Nanobody variants against an alphaproteobacterial ferredoxin

Our target is a ferredoxin from Alphaproteobacteria: MQHISPDMKSCIEACLACYSECLSTATGHCLQLGGKHVEPAHFKLMMACVEICRTSAHFMLIGTEHHKHTCRECAEICRQCAADCERIGDMESCVEACRRCAESCEQMAA

Our starting binder is this nanobody, numbered straight along its chain: QVQLVESGGGLVQPGGSLRLSCAASGFELKFYAMNWVRQPPGKGLEWVSDISPVFLTTTYVDSVEGRFTIIRDNDKKMVYLQMTSLKTEDTAVYYCAKDAPLLIRGVYDHEGQGTQVTVSS

Here is the predicted structure of the unmutated complex.
């Protein structure tokens, strides 16, 4: 990553951490708990969060100017995902990962 | 409440070794870059080292490269600074700091009281 700025490296890491945390939580923890943890709106939002986070990291790694657009959307989706995970409960790591990612992506998109 | 508590400082002779500890609470350590910074007597804060949360990439200020090692233990919520081949110029109060300094530009989220390292004959 020697051609990537420190701020962009930090954002890539926040996105990958959020991607990993949300995907593993949704497909493991949430599927095992059932009920409100597998409500379609919640589960789809987690999947959207997973997808935009990995796409944002991908665009930043390849150096395309399009990363600002995906990071802007990533910040929006991660804020919504964090709020939804907090509302449902028992997903504190996802809430923290999503909030960290949203903050970093918002700064990157500016 | 986010807290960072440094310990492990002391008086050592030049060429000696110390390991500093930083106990982190109130946040999930695994999501954040962590740093050591220091304040030599009568001087401002100087960044020493950082470690990234995912790739575990470490960087160091040139003057400590090869002598200091930053370590994180996310399960124990600890960050360490292993210092070897200490020099009198390493004398300072050492602080641990959450998040990357370049991301926040000169403002660290939190600093504890620090731990004093004195390198003297």
């Amino acid at each position: 990553m020697q051609h990537i700025s420190p701020d962009m490296k930090s954002c890539i890491e926040a996105c990958l951490a959020c991607y990993s945390e949300c995907l593993s939580t949704a497909t493991g923890h949430c599927l095992q708990l059932g009920g409100k943890h597998v409500e379609p709106a919640h589960f789809k939002l987690m999947m959207a969060c997973v997808e935009i986070c990995r796409t944002s990291a991908h665009f930043m790694l390849i150096g395309t100017e399009h990363h600002k657009h995906t990071c802007r959307e990533c910040a929006e989706i991660c804020r919504q995902c964090a709020a939804d995970c907090e509302r449902i409960g028992d997903m504190e790591s996802c809430v923290e990962a999503c909030r960290r990612c949203a903050e970093s992506c918002e700064q990157m998109a500016a | 409440q986010v807290q960072l508590v440094e310990s492990g400082g002391g008086l050592v002779q030049p060429g000696g070794s110390l390991r500093l500890s930083c106990a982190a609470s109130g946040f999930e350590l695994k999501f954040y870059a962590m740093n050591w910074v220091r304040q030599p007597p009568g001087k401002g804060l100087e960044w020493v080292s950082d470690i990234s949360p995912v790739f575990l990439t470490t960087t160091y200020v040139d003057s400590v490269e090869g002598r200091f090692t930053i370590i994180r233990d996310n399960d124990k919520k600890m960050v360490y600074l292993q210092m070897t081949s200490l020099k009198t110029e390493d004398t300072a109060v050492y602080y641990c700091a959450k998040d990357a300094p370049l991301l926040i530009r000169g403002v660290y989220d939190h600093e504890g009281q620090g731990t004093q390292v004195t390198v003297s004959s």

All the structures and outcomes here come from computation, not from experiment.

We begin with S52E+P53E. The binder's Ser52 hydrogen-bonds to the target's Glu13, and Pro53 rests against that same glutamate. If these swaps are made, binding is likely to be far poorer. The model cannot place the binder reliably, plausibly because two new negative charges face an acidic residue.

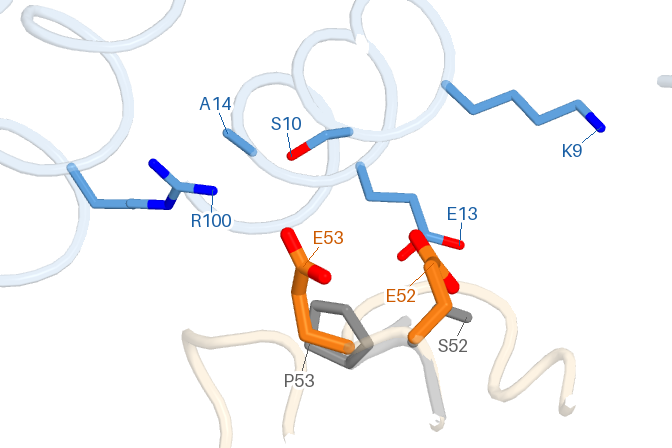
S52E+P53E overlaid on the earlier pose near target Glu13, with old side chains gray, new ones orange and target residues blue. Here and below, any dashes link polar atoms that lie close in one sampled model; only those that persist from model to model count as bonds in the text.

In P53L+L103N, we replace that proline again, along with Leu103, which grazes the target's Gln107. Once this variant is adopted, the binder is predicted to bind far more loosely. No convincing complex forms, and either swap could be responsible.

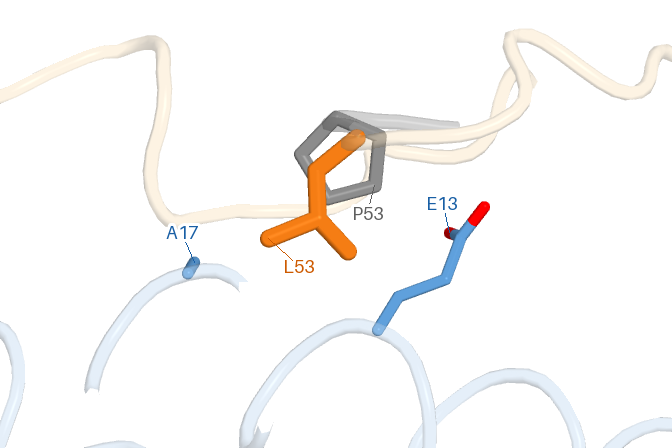
P53L near target Glu13 and Ala17.

Next is V54R+L102F. Val54 lies against the target's Glu13 and Ala17, with a backbone hydrogen bond to the former, while Leu102 just brushes target Asp7. With these swaps, the modelled binder appears to bind far less tightly. Its position becomes uncertain. Arginine may be too long for valine's space, though we cannot separate the two swaps.

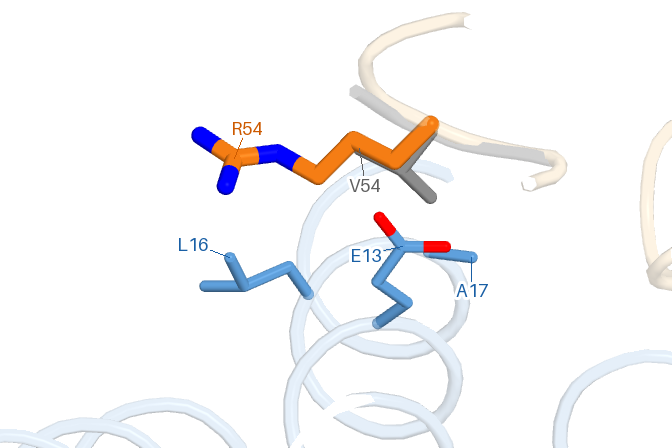
V54R overlaid on the earlier pose, beside target Glu13, Leu16 and Ala17.

Now take F27T+F31Y. Phe27 hardly reaches the target's Glu96, whereas Phe31 nestles among Ala17, Glu21, Ser93, Glu96 and Ala97 on the target's helices. If we make both swaps, binding is expected to be much poorer. No dependable pose remains. Tyrosine's hydroxyl might crowd that site, or Phe27 might support the binder's loop.

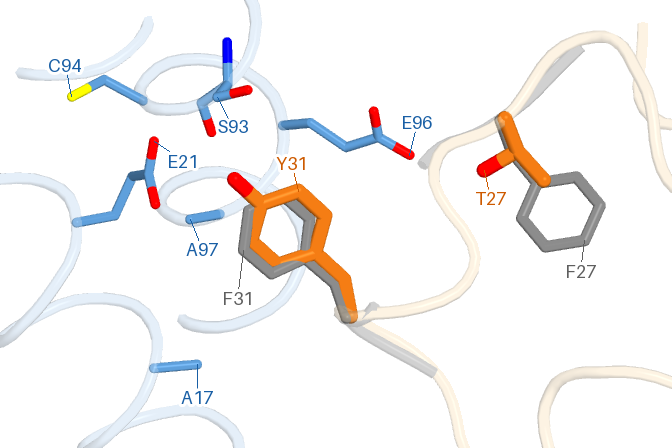
F27T+F31Y overlaid on the earlier pose, near target Ala17, Glu21, Ser93 and Glu96.

Y32Q changes a tyrosine that hydrogen-bonds to the target's Glu96 and leans on both Glu96 and Arg100. Once glutamine is adopted, predicted binding is far looser. The model finds no clear docking, which suggests that a polar group cannot stand in for the ring's reach and flat surface.

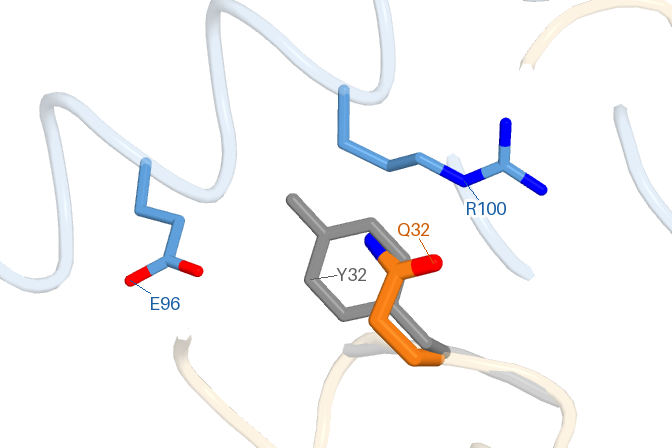
Y32Q overlaid on the earlier pose, beside target Glu96 and Arg100.

Y32R+P53L alters the same tyrosine, plus the proline beside target Glu13. With this pair, the binder appears to hold much less tightly in the model, and its placement is unresolved. Arginine could in principle pair with target Glu96, but it may be repelled by target Arg100, and the leucine may also contribute.

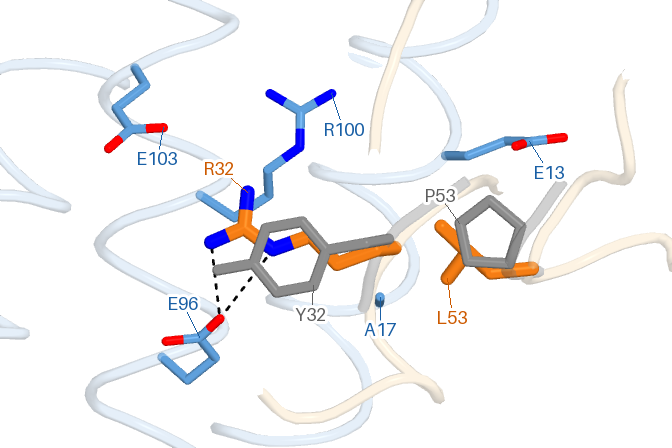
Y32R+P53L with target Glu13, Ala17, Glu96 and Arg100.

What about F31V alone, at the ring lying between the target's Ala17 and Ala97? If this swap is made, binding is likely to be far poorer. We get no trustworthy complex. Valine is still hydrophobic, but is probably too short to span both helices.

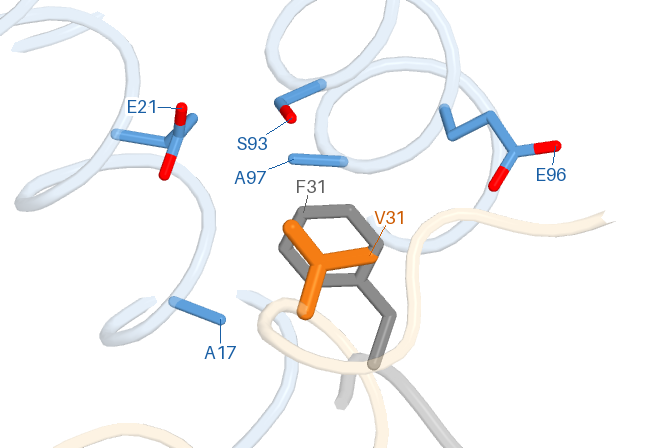
F31V among target Ala17, Glu21, Ser93, Glu96 and Ala97.

F27S+Y32S replaces two rings, Phe27 at the fringe of target Glu96 and Tyr32 bonded to it. Once the serines are in, the binder is expected to bind much more loosely. It has no settled pose, which fits a need for Tyr32, although Phe27 changes too.

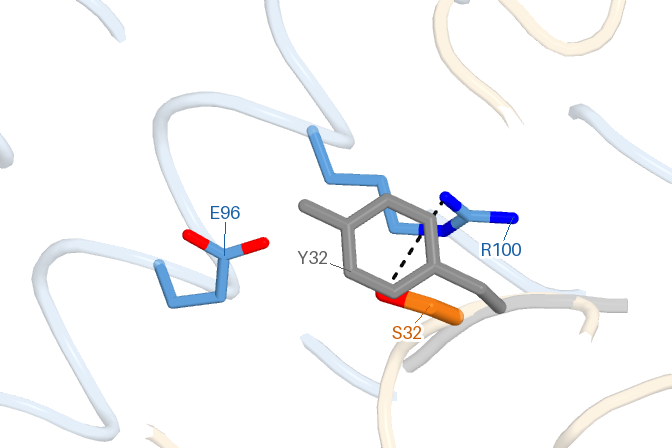
Y32S beside target Glu96 and Arg100.

In F31I+V54N, both original residues touch the target's Ala17. With these swaps, computed binding appears far weaker. There is no reliable structure to inspect, but a smaller side chain and a polar one could both cover that alanine poorly. The starting design is still the running best.

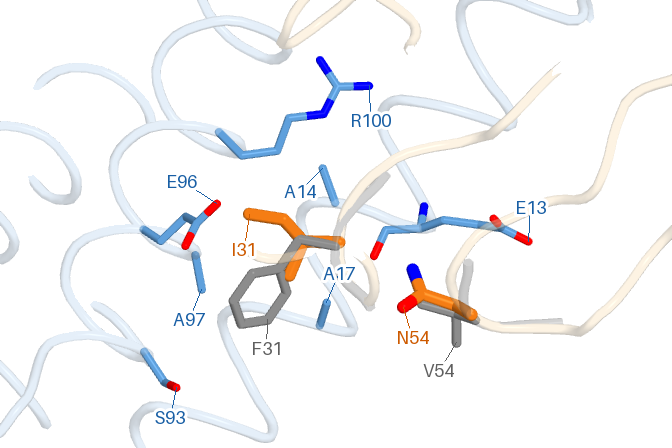
F31I+V54N overlaid on the earlier pose, around target Glu13, Ala17 and Ala97.

Consider E28F, where the binder's glutamate meets target Glu96 through a backbone hydrogen bond. If this swap is made, binding is likely to be far better. Phe28 keeps the bond and settles against the target's Glu92, Ser93 and Glu96. It probably adds buried surface while removing a negative charge from an acidic patch. This variant becomes the running best.

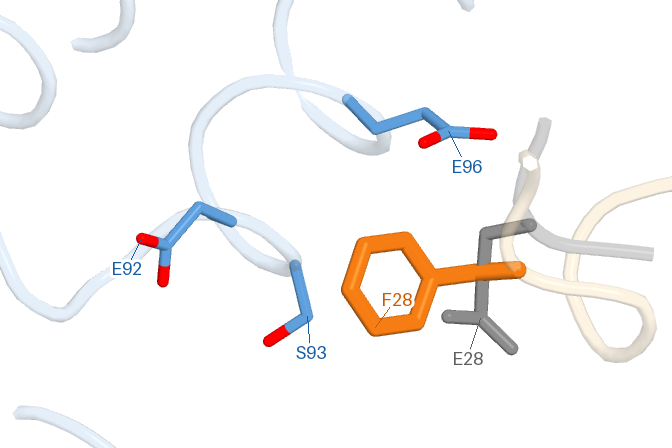
E28F beside target Glu92, Ser93 and Glu96.

On that background comes F31Q+F55R. Phe31 holds its usual site, now with a backbone hydrogen bond to target Arg100, and Phe55 covers the target's Met1, Ile12, Glu13 and Leu16. Once this variant is adopted, predicted binding is far looser. The docking becomes doubtful, perhaps because polar side chains replace two hydrophobic anchors.

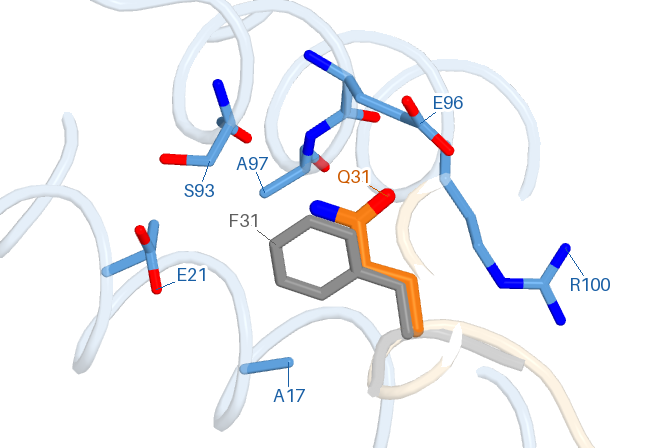
F31Q overlaid on the earlier pose, near target Ala17, Ala97 and Arg100.

F55R alone changes just the ring over the target's Met1, Ile12 and Leu16. With arginine there, the modelled binder appears to bind far less tightly. This swap is enough to lose a credible pose, presumably because a charge suits that greasy patch badly, even with target Glu13 nearby.

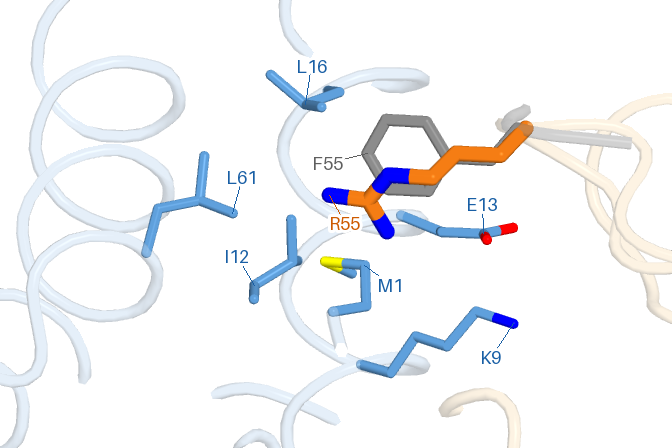
F55R overlaid on the earlier pose, by target Met1, Ile12, Glu13 and Leu16.

F31K puts lysine where the ring touches the target's Glu21, Glu96 and neighbouring alanines. If we make it, binding is expected to be much poorer. The binder finds no definite position, so hydrophobic fit seems to matter more here than opposite charges.

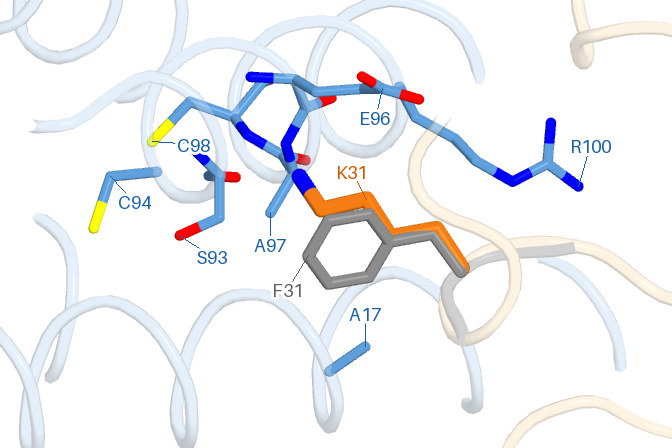
F31K overlaid on the earlier pose, near target Ala17, Ser93, Glu96 and Ala97.

Now to P53F+L102T. Pro53 touches only target Glu13, and Leu102 has no lasting contact in the running best. Once this variant is adopted, the binder is predicted to bind more tightly. Phe53 spreads over the target's Glu13, Ala14 and Ala17, adding a backbone hydrogen bond to Glu13. Thr102 skims target Glu103 and Gln107, and the binder's Pro101 now meets target Arg100 and Glu103. Covering the alanines plausibly helps, but either swap could contribute. We carry both forward.

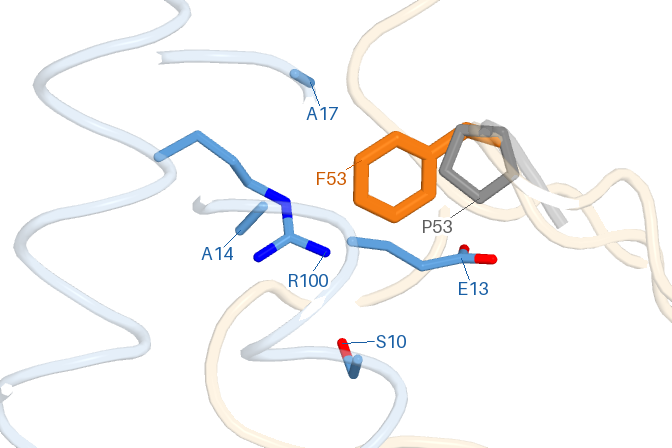
P53F beside target Glu13, Ala14 and Ala17.

F55L+P101L changes the ring on target Met1, Ile12, Glu13 and Leu16, and the proline on target Arg100 and Glu103. With two leucines, the binder appears to bind less tightly in the model. Leu55 keeps target Met1 and Glu13 but loses Ile12 and Leu16, while Leu101 trades target Glu103 for Ser104. Reduced hydrophobic coverage is one possible cause, and a looser loop is another.

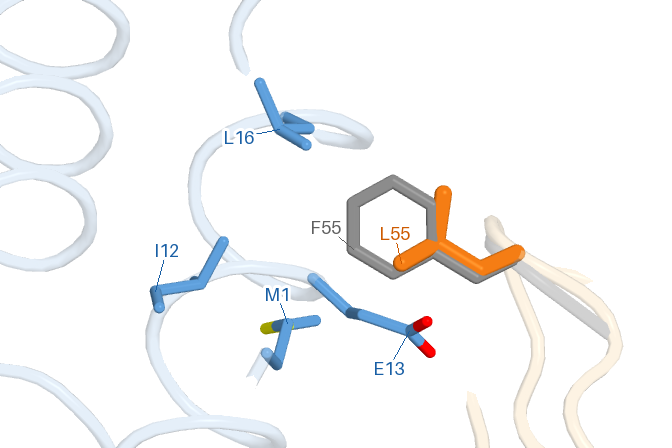
F55L with target Met1, Ile12, Glu13 and Leu16.

In F53K+T102Q, we replace the ring over target Glu13, Ala14 and Ala17, and the threonine skimming target Glu103 and Gln107. If these swaps are made, binding is likely to be far poorer. No firm pose emerges. Lysine probably matches the alanines poorly, though glutamine's share is unknown.

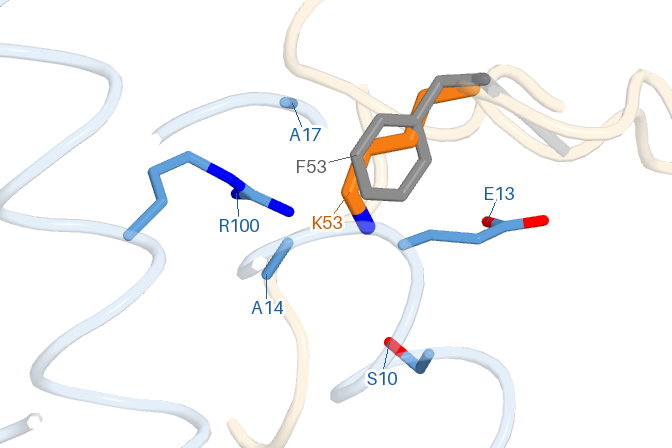
F53K near target Glu13, Ala14 and Ala17.

T57A+L103G involves Thr57, which has no persistent target contact, and Leu103, which grazes target Gln107. With these swaps, the modelled binder appears to bind more tightly. Gly103 lightly touches the target's Asp7, Ser10 and Arg100. The binder's Pro101 and Thr102 gain backbone hydrogen bonds to target Arg100 and Ser104 respectively, and its Ile104 meets target Gln107, although Val54 leaves target Leu16. Glycine may let the loop settle closer, while the contacts reveal no role for Ala57. We keep both.

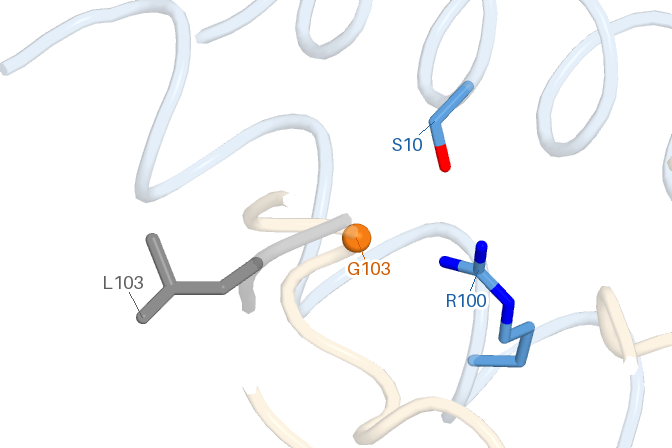
L103G near target Ser10 and Arg100.

The best design overall carries E28F+P53F+T57A+L102T+L103G and is predicted to bind far better than the start, in a confidently modelled complex: QVQLVESGGGLVQPGGSLRLSCAASGFFLKFYAMNWVRQPPGKGLEWVSDISFVFLATTYVDSVEGRFTIIRDNDKKMVYLQMTSLKTEDTAVYYCAKDAPTGIRGVYDHEGQGTQVTVSS

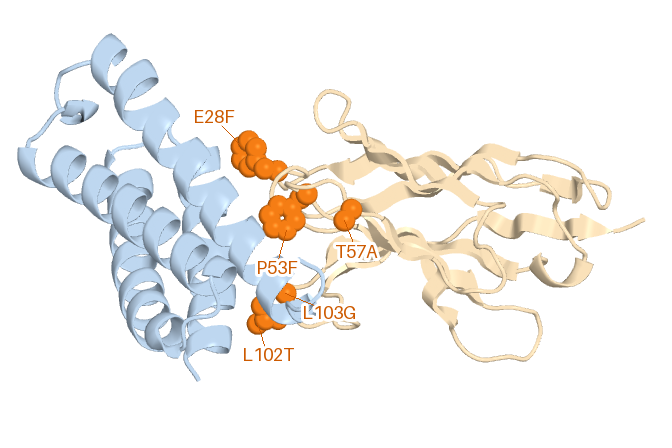
The final complex, with the target pale blue, the binder pale orange and side chains that differ from the start as orange spheres.

So what does this target want? The predictions favor aromatic rings laid across its helices: Phe28 by target Glu92 and Ser93, Phe31 between target Ala17 and Ala97, Tyr32 against target Glu96 and Arg100, Phe53 over target Ala14, and Phe55 on target Met1 and Leu16. Around them, the best design keeps the compact Ser52 and Val54 hydrogen-bonded to target Glu13, and Lys30 paired with target Glu21. Along binder positions 101 to 105, the predictions favor close backbone contact, with proline retained and small residues at 102 and 103, though those swaps are never tested alone.

They argue against acidic side chains facing the target's glutamates, and against shrinking the rings or trading them for charges, even positive ones. Position 31 looks especially particular, since every variant that replaces its phenylalanine is predicted to bind far more weakly.